Shaping an antibody against a Roadblock/LAMTOR2 domain

The site on this Roadblock/LAMTOR2 domain-containing protein from Nitrosotalea posed a mixed chemical problem. Its strands offered greasy side chains to cover, but acidic residues and polar loops around them needed partners if water was to be displaced. No binding was measured; every outcome was inferred from structures that were themselves predicted.

Target: MEIDPKIRFATIFDMTGQVLFSAHREGVVNLLSPEESQKSLHLAINAWKSRNEVSDKIGKGKYALVEYEKLKRITMPLDSEHILYITTDVEADHGPIIYRALRLKHDALHTPEGMP

Starting antibody Fv: VH: QVQLVQSGAEVKKPGASVKVSCKASGYIPRSSQASWVRQAPGQGIEWMGWIIAKFGLFNYAQKVQGRVTMTTDRSTSTAYMDLRSLRSDDTAVYYCARGLKGKEPGSNELFTMAVWGQGTTVTVSS VL: DVVMTQSPLSLPVTLGQPASISCRSSQSLMDQFGNILLNWFQQRPGQSPRRLIYKASNRASGVPDRFSGSGSGTDFTLKISRVEAEDVGFYYCMQNYSQPKTFGGGTKVEIK

The predicted pose of the binder on its target:
């Protein structure tokens, strides 16, 4: 997996808030405290639960983007139990990052197991 | 208790390819990470990469980028590591490791090196 | 790449006595959620590695309570409270913070 140089870190967590995977850009310092980051993670979980409640009417949510003055945050469900959580530098072009992530998810769901 | 059984030792010439298999004796979820490392004779452990087949995610060490492909086969619960264009410095014992589903609610070890195979010796010599 | 430095390289120990192994990383291994992404592995002679400690201080399933991990930031320690004969072998730390994943050089524990 090739990481966009503007991605600060990428994380996969489950719906209970347990962090299962992390990839951090070397040398990047965290802007939030661990407590603030945990709160943000749980808010993301609750938001996706709410989005899933209306999916029968307007379809499944694909991603959410929150752009702050100092960073961007992207969340995307990988399956019913896992969420991909990405932060980027504010100058990152989030469009290609989001499309790449969605394409990788789509290809994994529609490609026979064992194909990279 | 899940056990990982790897394929047998291989002797190869430079320029050939090797495909090492790693079969689980029990259930391994598709979201489980399959990791590969190697250990050259008398040396420490070198990370080669991992794959999480369910999500189409993988990451290969730069030293083997372009020469390695990691795959899984759900029907046989087997992970594979295919290393091409072998060199003499690829001589090593190759280990697989898999993540496992945690036993407690919220305890999830799917993306770790929780259980290891016995190792596969690959010797590359002219 | 994150460099992991272990010391000592060789640790002769007396049965029943404590042992301590150090690991230092070239940068902090604390993620944004406060997890310290350091693992310890044991490799007994002629065997494959096994995981002892994850997230710096948590024992893996089936690991005896005589093994403990500690540390924060860049300095980490694996302790064996009372060494047994079966503890002979190599011990490795590994960071799981950034890619590529990197291992320390190993510490050989042997009975004197």
């Amino acid at each position: 997996m090739e990481i966009d140089p503007k991605i600060r870190f990428a994380t996969i967590f489950d719906m209970t808030g347990q962090v299962l995977f992390s990839a951090h850009r070397e040398g990047v310092v965290n802007l939030l405290s661990p407590e603030e980051s945990q709160k943000s993670l749980h808010l993301a979980i609750n938001a996706w639960k709410s989005r899933n409640e209306v999916s029968d009417k307007i379809g499944k949510g694909k991603y959410a983007l929150v752009e702050y003055e100092k960073l961007k945050r992207i969340t995307m469900p990988l399956d019913s139990e896992h969420i991909l959580y990405i932060t980027t530098d504010v100058e990152a072009d989030h469009g290609p990052i989001i499309y790449r992530a969605l394409r990788l998810k789509h290809d994994a769901l529609h490609t026979p197991e064992g194909m990279p | 208790q899940v056990q990982l059984v790897q394929s047998g030792a291989e002797v190869k010439k430079p320029g050939a390819s090797v495909k090492v298999s790693c079969k689980a004796s029990g259930y391994i979820p598709r979201s489980s990470q399959a990791s590969w490392v190697r250990q050259a004779p008398g040396q420490g452990i070198e990370w080669m990469g991992w794959i999480i087949a369910k999500f189409g995610l993988f990451n290969y060490a730069q030293k083997v980028q372009g020469r390695v492909t990691m795959t899984t086969d759900r029907s046989t619960s087997t992970a594979y590591m295919d290393l091409r264009s072998l060199r003499s410095d690829d001589t090593a014992v190759y280990y697989c490791a898999r993540g496992l589903k945690g036993k407690e609610p919220g305890s999830n070890e799917l993306f770790t090196m929780a259980v290891w195979g016995q190792g596969t010796t690959v010797t590359v010599s002219s | 790449d994150v460099v992991m430095t272990q010391s000592p390289l060789s640790l002769p120990v007396t049965l029943g006595q404590p042992a301590s192994i150090s690991c230092r990383s070239s940068q902090s291994l604390m993620d944004q959620f406060g997890n310290i992404l350091l693992n310890w592995f044991q490799q007994r002679p002629g065997q494959s590695p096994r995981r002892l400690i994850y997230k710096a201080s948590n024992r893996a399933s089936g690991v005896p309570d005589r093994f403990s991990g500690s540390g924060s930031g860049t300095d980490f320690t694996l302790k064996i409270s009372r060494v047994e004969a079966e503890d002979v072998g190599f011990y490795y730390c590994m960071q799981n913070y950034s890619q590529p994943k990197t291992f320390g050089g190993g510490t050989k524990v042997e009975i004197k």

H: and L: mark the heavy and light chains, each numbered sequentially, and target residues carry no prefix. Each design was compared with the template, the best so far.

The first design changed L: glutamine 27 to arginine, L: asparagine 35 to methionine and L: tyrosine 97 to histidine. The glutamine had grazed Glu26, the asparagine Val19, and the tyrosine's backbone had hydrogen-bonded to His24. Predicted binding was about unchanged, and the template stayed. L:Arg27 leaned on Glu26, perhaps offsetting the lost bonds to His24.

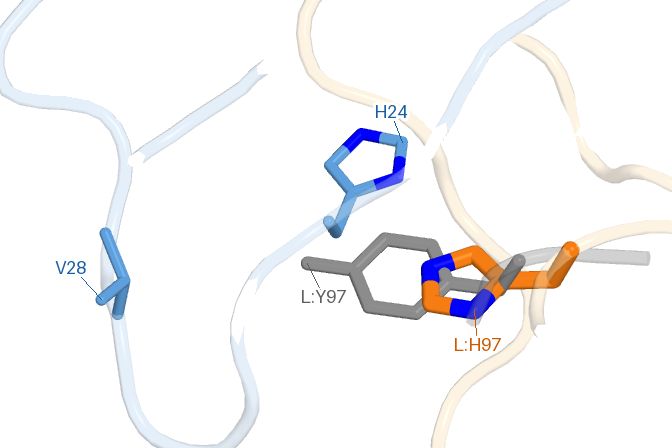
L: tyrosine 97 to histidine near His24 and Val28, with the old side chain gray, the new orange and the target blue. In every panel, a dashed line is a polar contact in that particular model; the description keeps to bonds found in a majority of the models.

Next came H: phenylalanine 55 to isoleucine, H: glycine 56 to asparagine and H: phenylalanine 58 to leucine. H:Phe55 had rested against Leu78, Asp79 and His82, while the others brushed Ala108 and Met1, respectively. This was expected to hurt badly. The antibody could not be placed reliably, leaving no contacts to interpret.

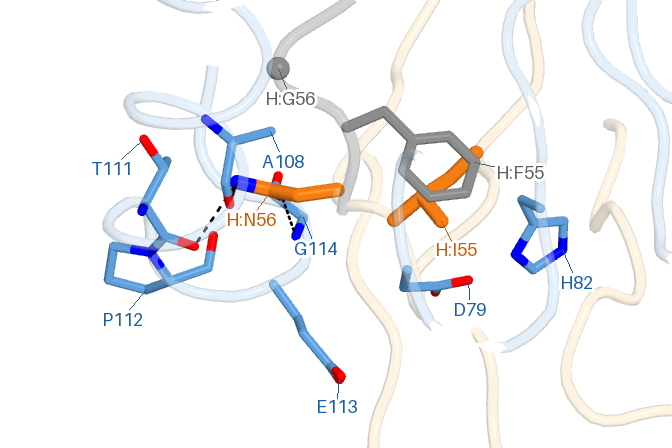
H: phenylalanine 55 to isoleucine and H: glycine 56 to asparagine, near Asp79, His82 and Ala108.

The third design changed H: asparagine 59 to valine, H: glycine 106 to serine and L: asparagine 35 to tryptophan. The first had no lasting partner; the others skimmed Gln18 and Val19. Predicted binding hardly moved, so the template stood. H:Ser106 bonded backbone to backbone with Gly17, but L:Tyr97 lost a similar bond, possibly an even trade.

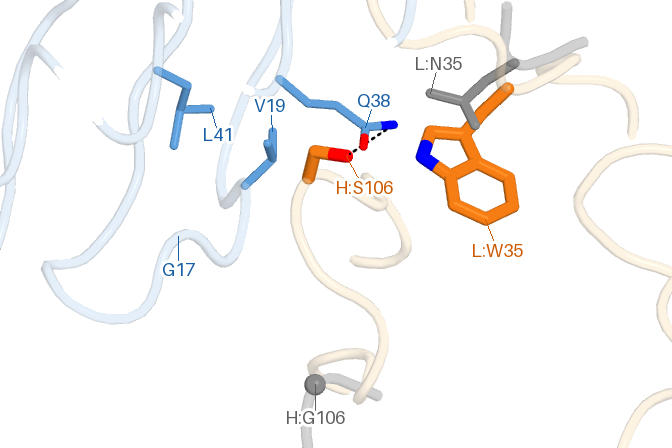
H: glycine 106 to serine and L: asparagine 35 to tryptophan near Gly17 and Val19, with the old binder overlaid on the new pose.

The following replacements were H: leucine 57 to methionine, L: aspartate 31 to serine and L: glutamine 32 to glutamate. The leucine had grazed Ile12, the aspartate His24 and Asn30, and the glutamine had met Phe9, Asn30 and Ser37. This design was predicted to bind much more tightly and became the template. Flexible H:Met57 settled against Ile12 and Phe21, while L:Glu32 added hydrogen bonds to His24 and Ser37. Better packing and polar pairing probably contributed, though no replacement was tested alone.

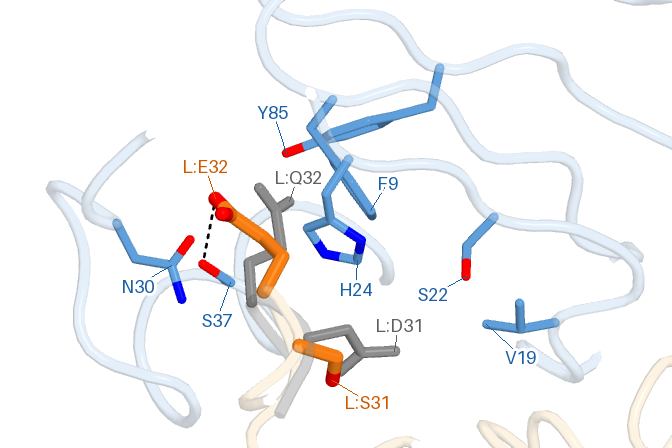
L: glutamine 32 to glutamate and L: aspartate 31 to serine, near Phe9, His24 and Ser37.

The fifth design changed H: glycine 56 to arginine, L: serine 31 to asparagine and L: phenylalanine 33 to tryptophan. The glycine had brushed Ala108 and the serine Asn30; the phenylalanine had nestled among Phe9, Thr11, Val19, Ser37, Gln38 and Leu41. Much weaker binding was predicted. H:Arg56 reached Thr111, but L:Trp33 left Phe9 and Gln38, and L:Glu32 lost hydrogen bonds, suggesting that added bulk disturbed the fit.

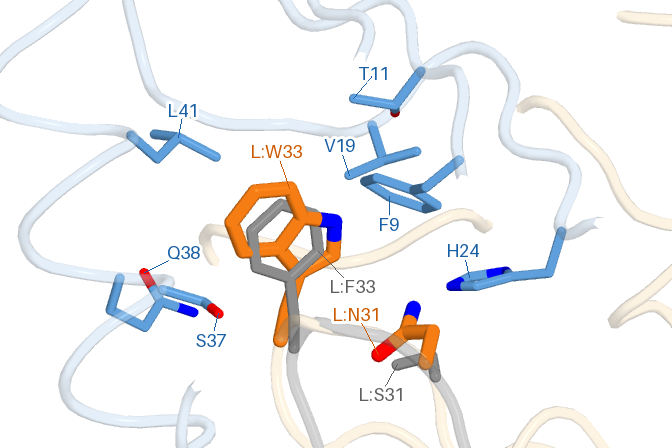
L: phenylalanine 33 to tryptophan and L: serine 31 to asparagine, near Phe9, His24 and Leu41.

Then came L: serine 31 to glycine, L: phenylalanine 33 to histidine and L: tyrosine 97 to arginine, at positions facing Asn30, the Phe9 pocket and His24, respectively. These were expected to hurt. L:Arg97 added hydrogen bonds to Val28 and Asn30, but L:His33 lost Thr11 and Val19. A smaller, polar ring may have suited that greasy pocket poorly.

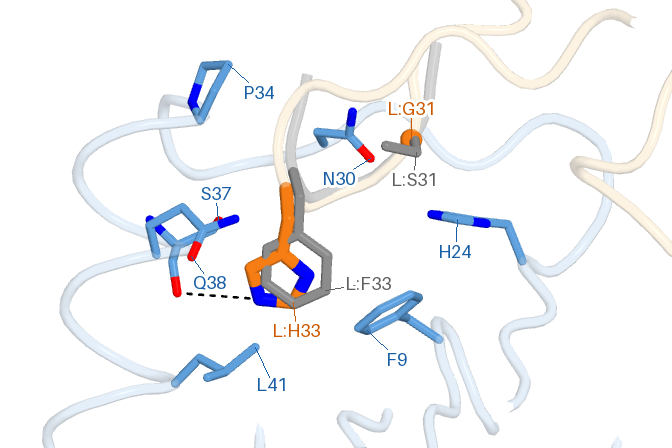
L: phenylalanine 33 to histidine and L: serine 31 to glycine, near Phe9, Asn30 and Ser37.

Another design combined H: glycine 56 to tyrosine, H: phenylalanine 58 to alanine and L: phenylalanine 33 to tryptophan. The glycine had skimmed Leu104, H:Phe58 had bonded to Met1 through its backbone, and L:Phe33 had filled its pocket. It was predicted to bind more weakly. H:Tyr56 spread across Leu104 and Ala108, but the Met1 bond vanished and tryptophan again lost Gln38. Crowding may have outweighed the extra contact.

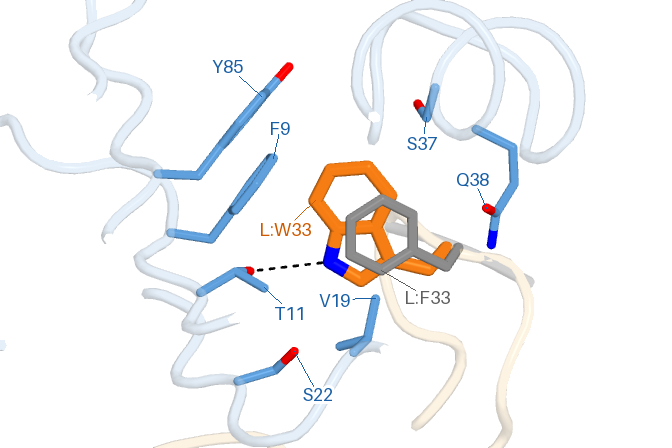
L: phenylalanine 33 to tryptophan, near Thr11, Val19 and Tyr85.

The eighth design changed only H: leucine 110 to valine, where the leucine had no lasting target contact. This was expected to help and was carried forward. Valine lay against Val19 and Leu20, while H:Phe111 withdrew from Leu20 and Phe21. A smaller residue perhaps let the loop sit more comfortably on the strand.

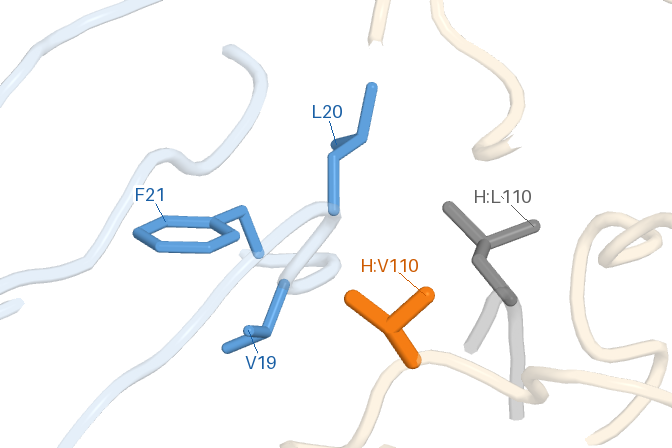
H: leucine 110 to valine, near Val19, Leu20 and Phe21.

Next were H: lysine 54 to tyrosine, H: lysine 101 to arginine and L: phenylalanine 33 to leucine. The lysines had formed salt bridges with Asp79 and Asp14, respectively, and the phenylalanine occupied the Phe9 pocket. Weaker binding was predicted. Arginine kept its bridge, tyrosine offered Asp79 only a hydrogen bond, and leucine held just Phe9 and Leu41. Lost charge pairing or an underfilled pocket could explain it.

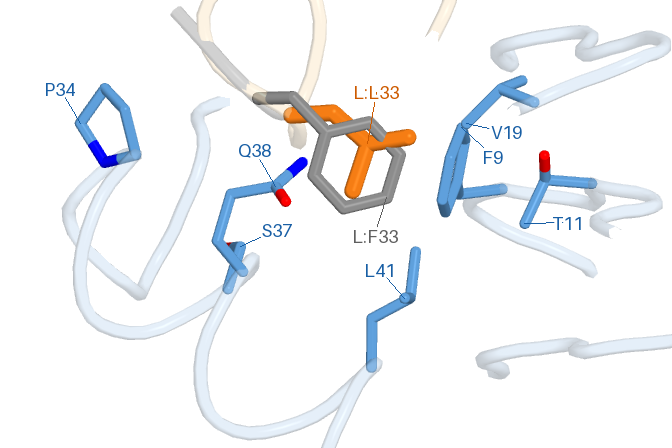
L: phenylalanine 33 to leucine, near Phe9, Val19 and Leu41.

The tenth design changed H: phenylalanine 55 to threonine, at a ring lying against Ile12, Leu78 and His82. It was predicted to bind far more weakly. Threonine reached only Leu78. Because this replacement stood alone, it was good evidence that the patch needed a large hydrophobic side chain.

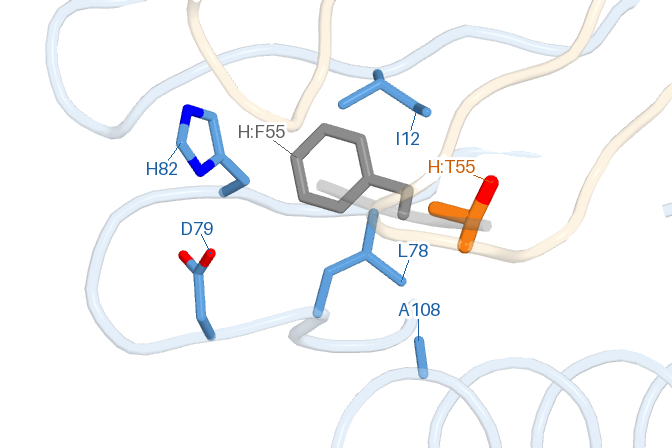
H: phenylalanine 55 to threonine, near Ile12, Leu78 and His82.

The next design made H: methionine 57 to leucine, H: phenylalanine 111 to arginine and L: lysine 101 to histidine. Only the methionine had steady partners, Ile12 and Phe21. Predicted binding stayed about level, and the template was retained. H:Leu57 turned to Leu104, perhaps an adequate hydrophobic substitute, while the others remained unengaged.

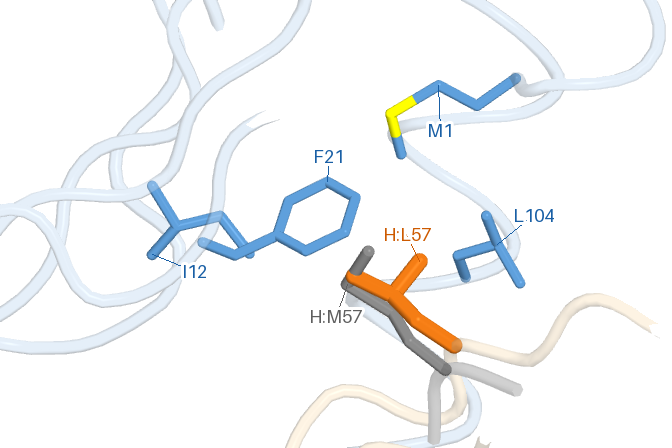
H: methionine 57 to leucine, near Ile12, Phe21 and Leu104.

Then came H: phenylalanine 58 to asparagine, L: glutamine 27 to asparagine and L: glycine 34 to arginine. These had grazed Met1, engaged Glu26 and Gly27, and brushed Pro34, respectively. The combination was expected to hurt. The asparagines kept those partners and L:Arg34 reached Asn30 and Ser33, but L:Glu32 lost a bond to Ser37 and L:Phe33 left Gln38. Losing glycine may have strained this loop.

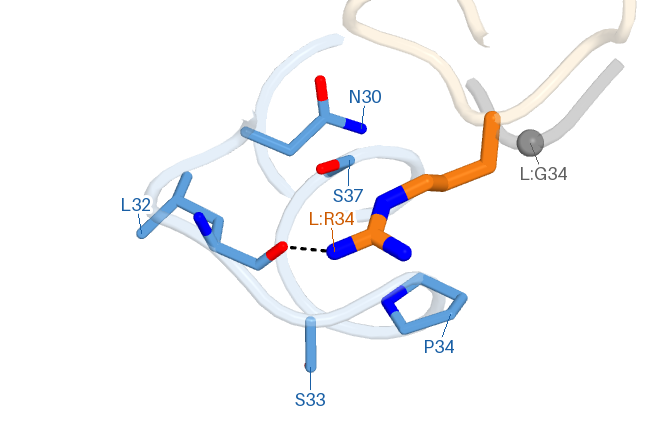
L: glycine 34 to arginine, near Asn30, Ser33 and Pro34.

The thirteenth design changed H: methionine 57 to leucine, H: valine 110 to glycine and L: serine 31 to aspartate. Methionine had covered Ile12 and Phe21, valine Val19 and Leu20, and serine's backbone had bonded to Asn30. It was predicted to bind more weakly. Leucine again moved to Leu104, glycine made no lasting contact, and aspartate met His24 while L:Glu32 changed its bonding there. The neighboring negative charges may have interfered with each other.

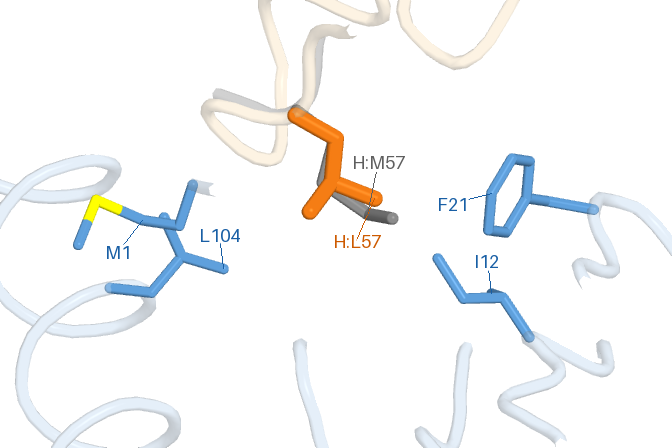
H: methionine 57 to leucine, near Met1, Ile12, Phe21 and Leu104.

Another design tried H: glycine 102 to arginine, L: glycine 34 to arginine and L: leucine 37 to lysine. H:Gly102 had bonded to Gln18 through its backbone; the others skimmed Pro34 and Ser22, respectively. This was expected to hurt. L:Lys37 hydrogen-bonded to Ser22 and L:Arg34 met Pro34, but the Gln18 bond disappeared. These turns may have depended on glycine's flexibility.

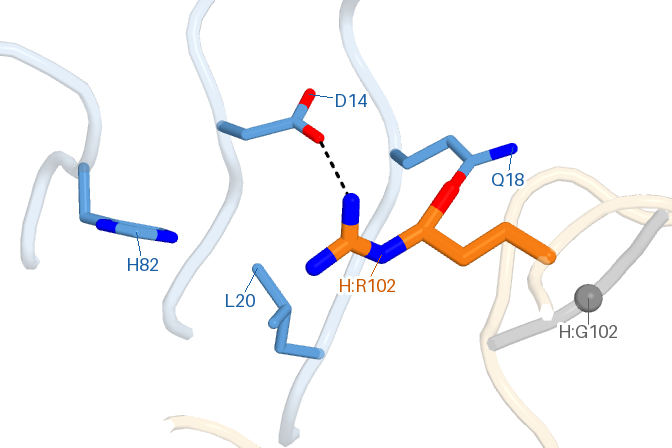
H: glycine 102 to arginine, near Asp14, Gln18 and Leu20.

The fifteenth design combined H: valine 110 to glycine, H: phenylalanine 111 to arginine and L: lysine 101 to histidine. Only the valine had lasting contacts, with Val19 and Leu20. Tighter binding was predicted, making this the template. No new residue engaged the target steadily, yet H:Glu109 gained hydrogen bonds to Val19 and Ser22, and H:Asn108 to Gln18. The loop had probably resettled. All these replacements had appeared without benefit alongside H:Leu57, so context seemed to matter.

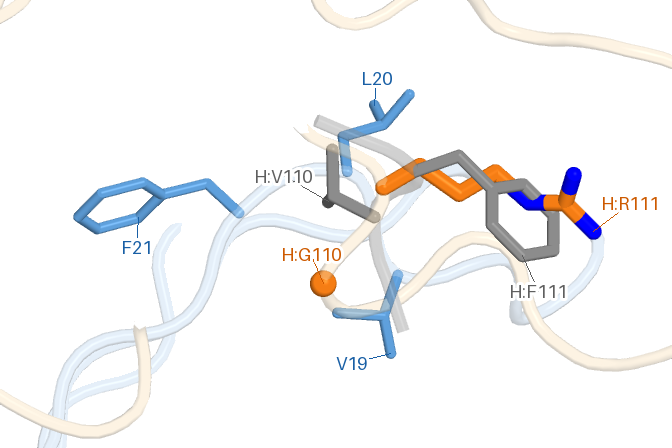
H: valine 110 to glycine and H: phenylalanine 111 to arginine, near Val19, Leu20 and Phe21.

Then came H: tryptophan 50 to leucine, L: phenylalanine 33 to methionine and L: tyrosine 97 to histidine, at positions contacting Phe21, the Phe9 pocket and His24, respectively. They were expected to hurt severely. Leucine still touched Phe21 and histidine kept the backbone bonds, but methionine lost Thr11 and Val19. Giving up broad aromatic surfaces was a plausible cause.

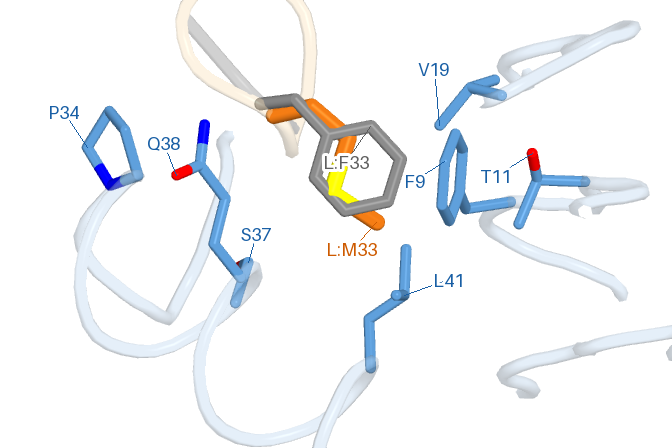
L: phenylalanine 33 to methionine, near Phe9, Thr11, Val19 and Leu41.

The fifteenth design was best overall, predicted to bind far more tightly than the start, with a confidently modelled interface. It carried the replacements H:Met57, H:Gly110, H:Arg111, L:Ser31, L:Glu32 and L:His101.

Final sequence: VH: QVQLVQSGAEVKKPGASVKVSCKASGYIPRSSQASWVRQAPGQGIEWMGWIIAKFGMFNYAQKVQGRVTMTTDRSTSTAYMDLRSLRSDDTAVYYCARGLKGKEPGSNEGRTMAVWGQGTTVTVSS VL: DVVMTQSPLSLPVTLGQPASISCRSSQSLMSEFGNILLNWFQQRPGQSPRRLIYKASNRASGVPDRFSGSGSGTDFTLKISRVEAEDVGFYYCMQNYSQPHTFGGGTKVEIK

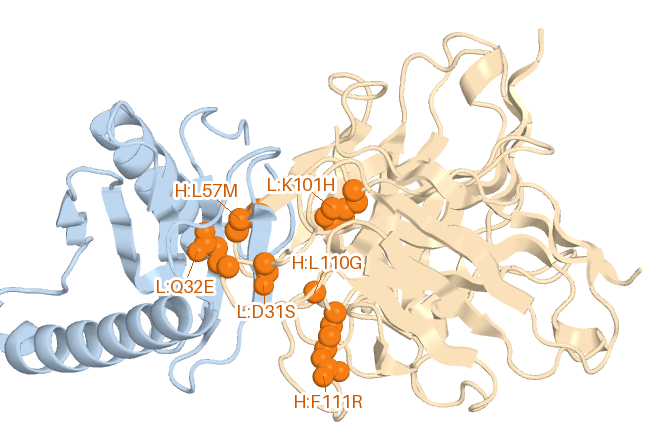
The final complex, with the target pale blue, the binder pale orange and side chains differing from the start as orange spheres.

The predictions favored aromatic anchors: H:Phe55 against Ile12, Leu78 and His82, and L:Phe33 between Phe9, Val19 and Leu41. Phe21 was covered by hydrophobic H:Trp50 and H:Met57. Around these, the preferred design paired L:Glu32 with Ser37, H:Lys54 with Asp79 and H:Arg30 with Glu113, used the backbones of L:Tyr97 and H:Glu109 to bond with His24 and Val19, and kept H:110 small. The predictions argued against shrinking H:Phe55 and, less directly because replacements were grouped, against substituting L:Phe33, placing an acid at L:31 beside L:Glu32, or enlarging H:Gly56, H:Gly102 or L:Gly34.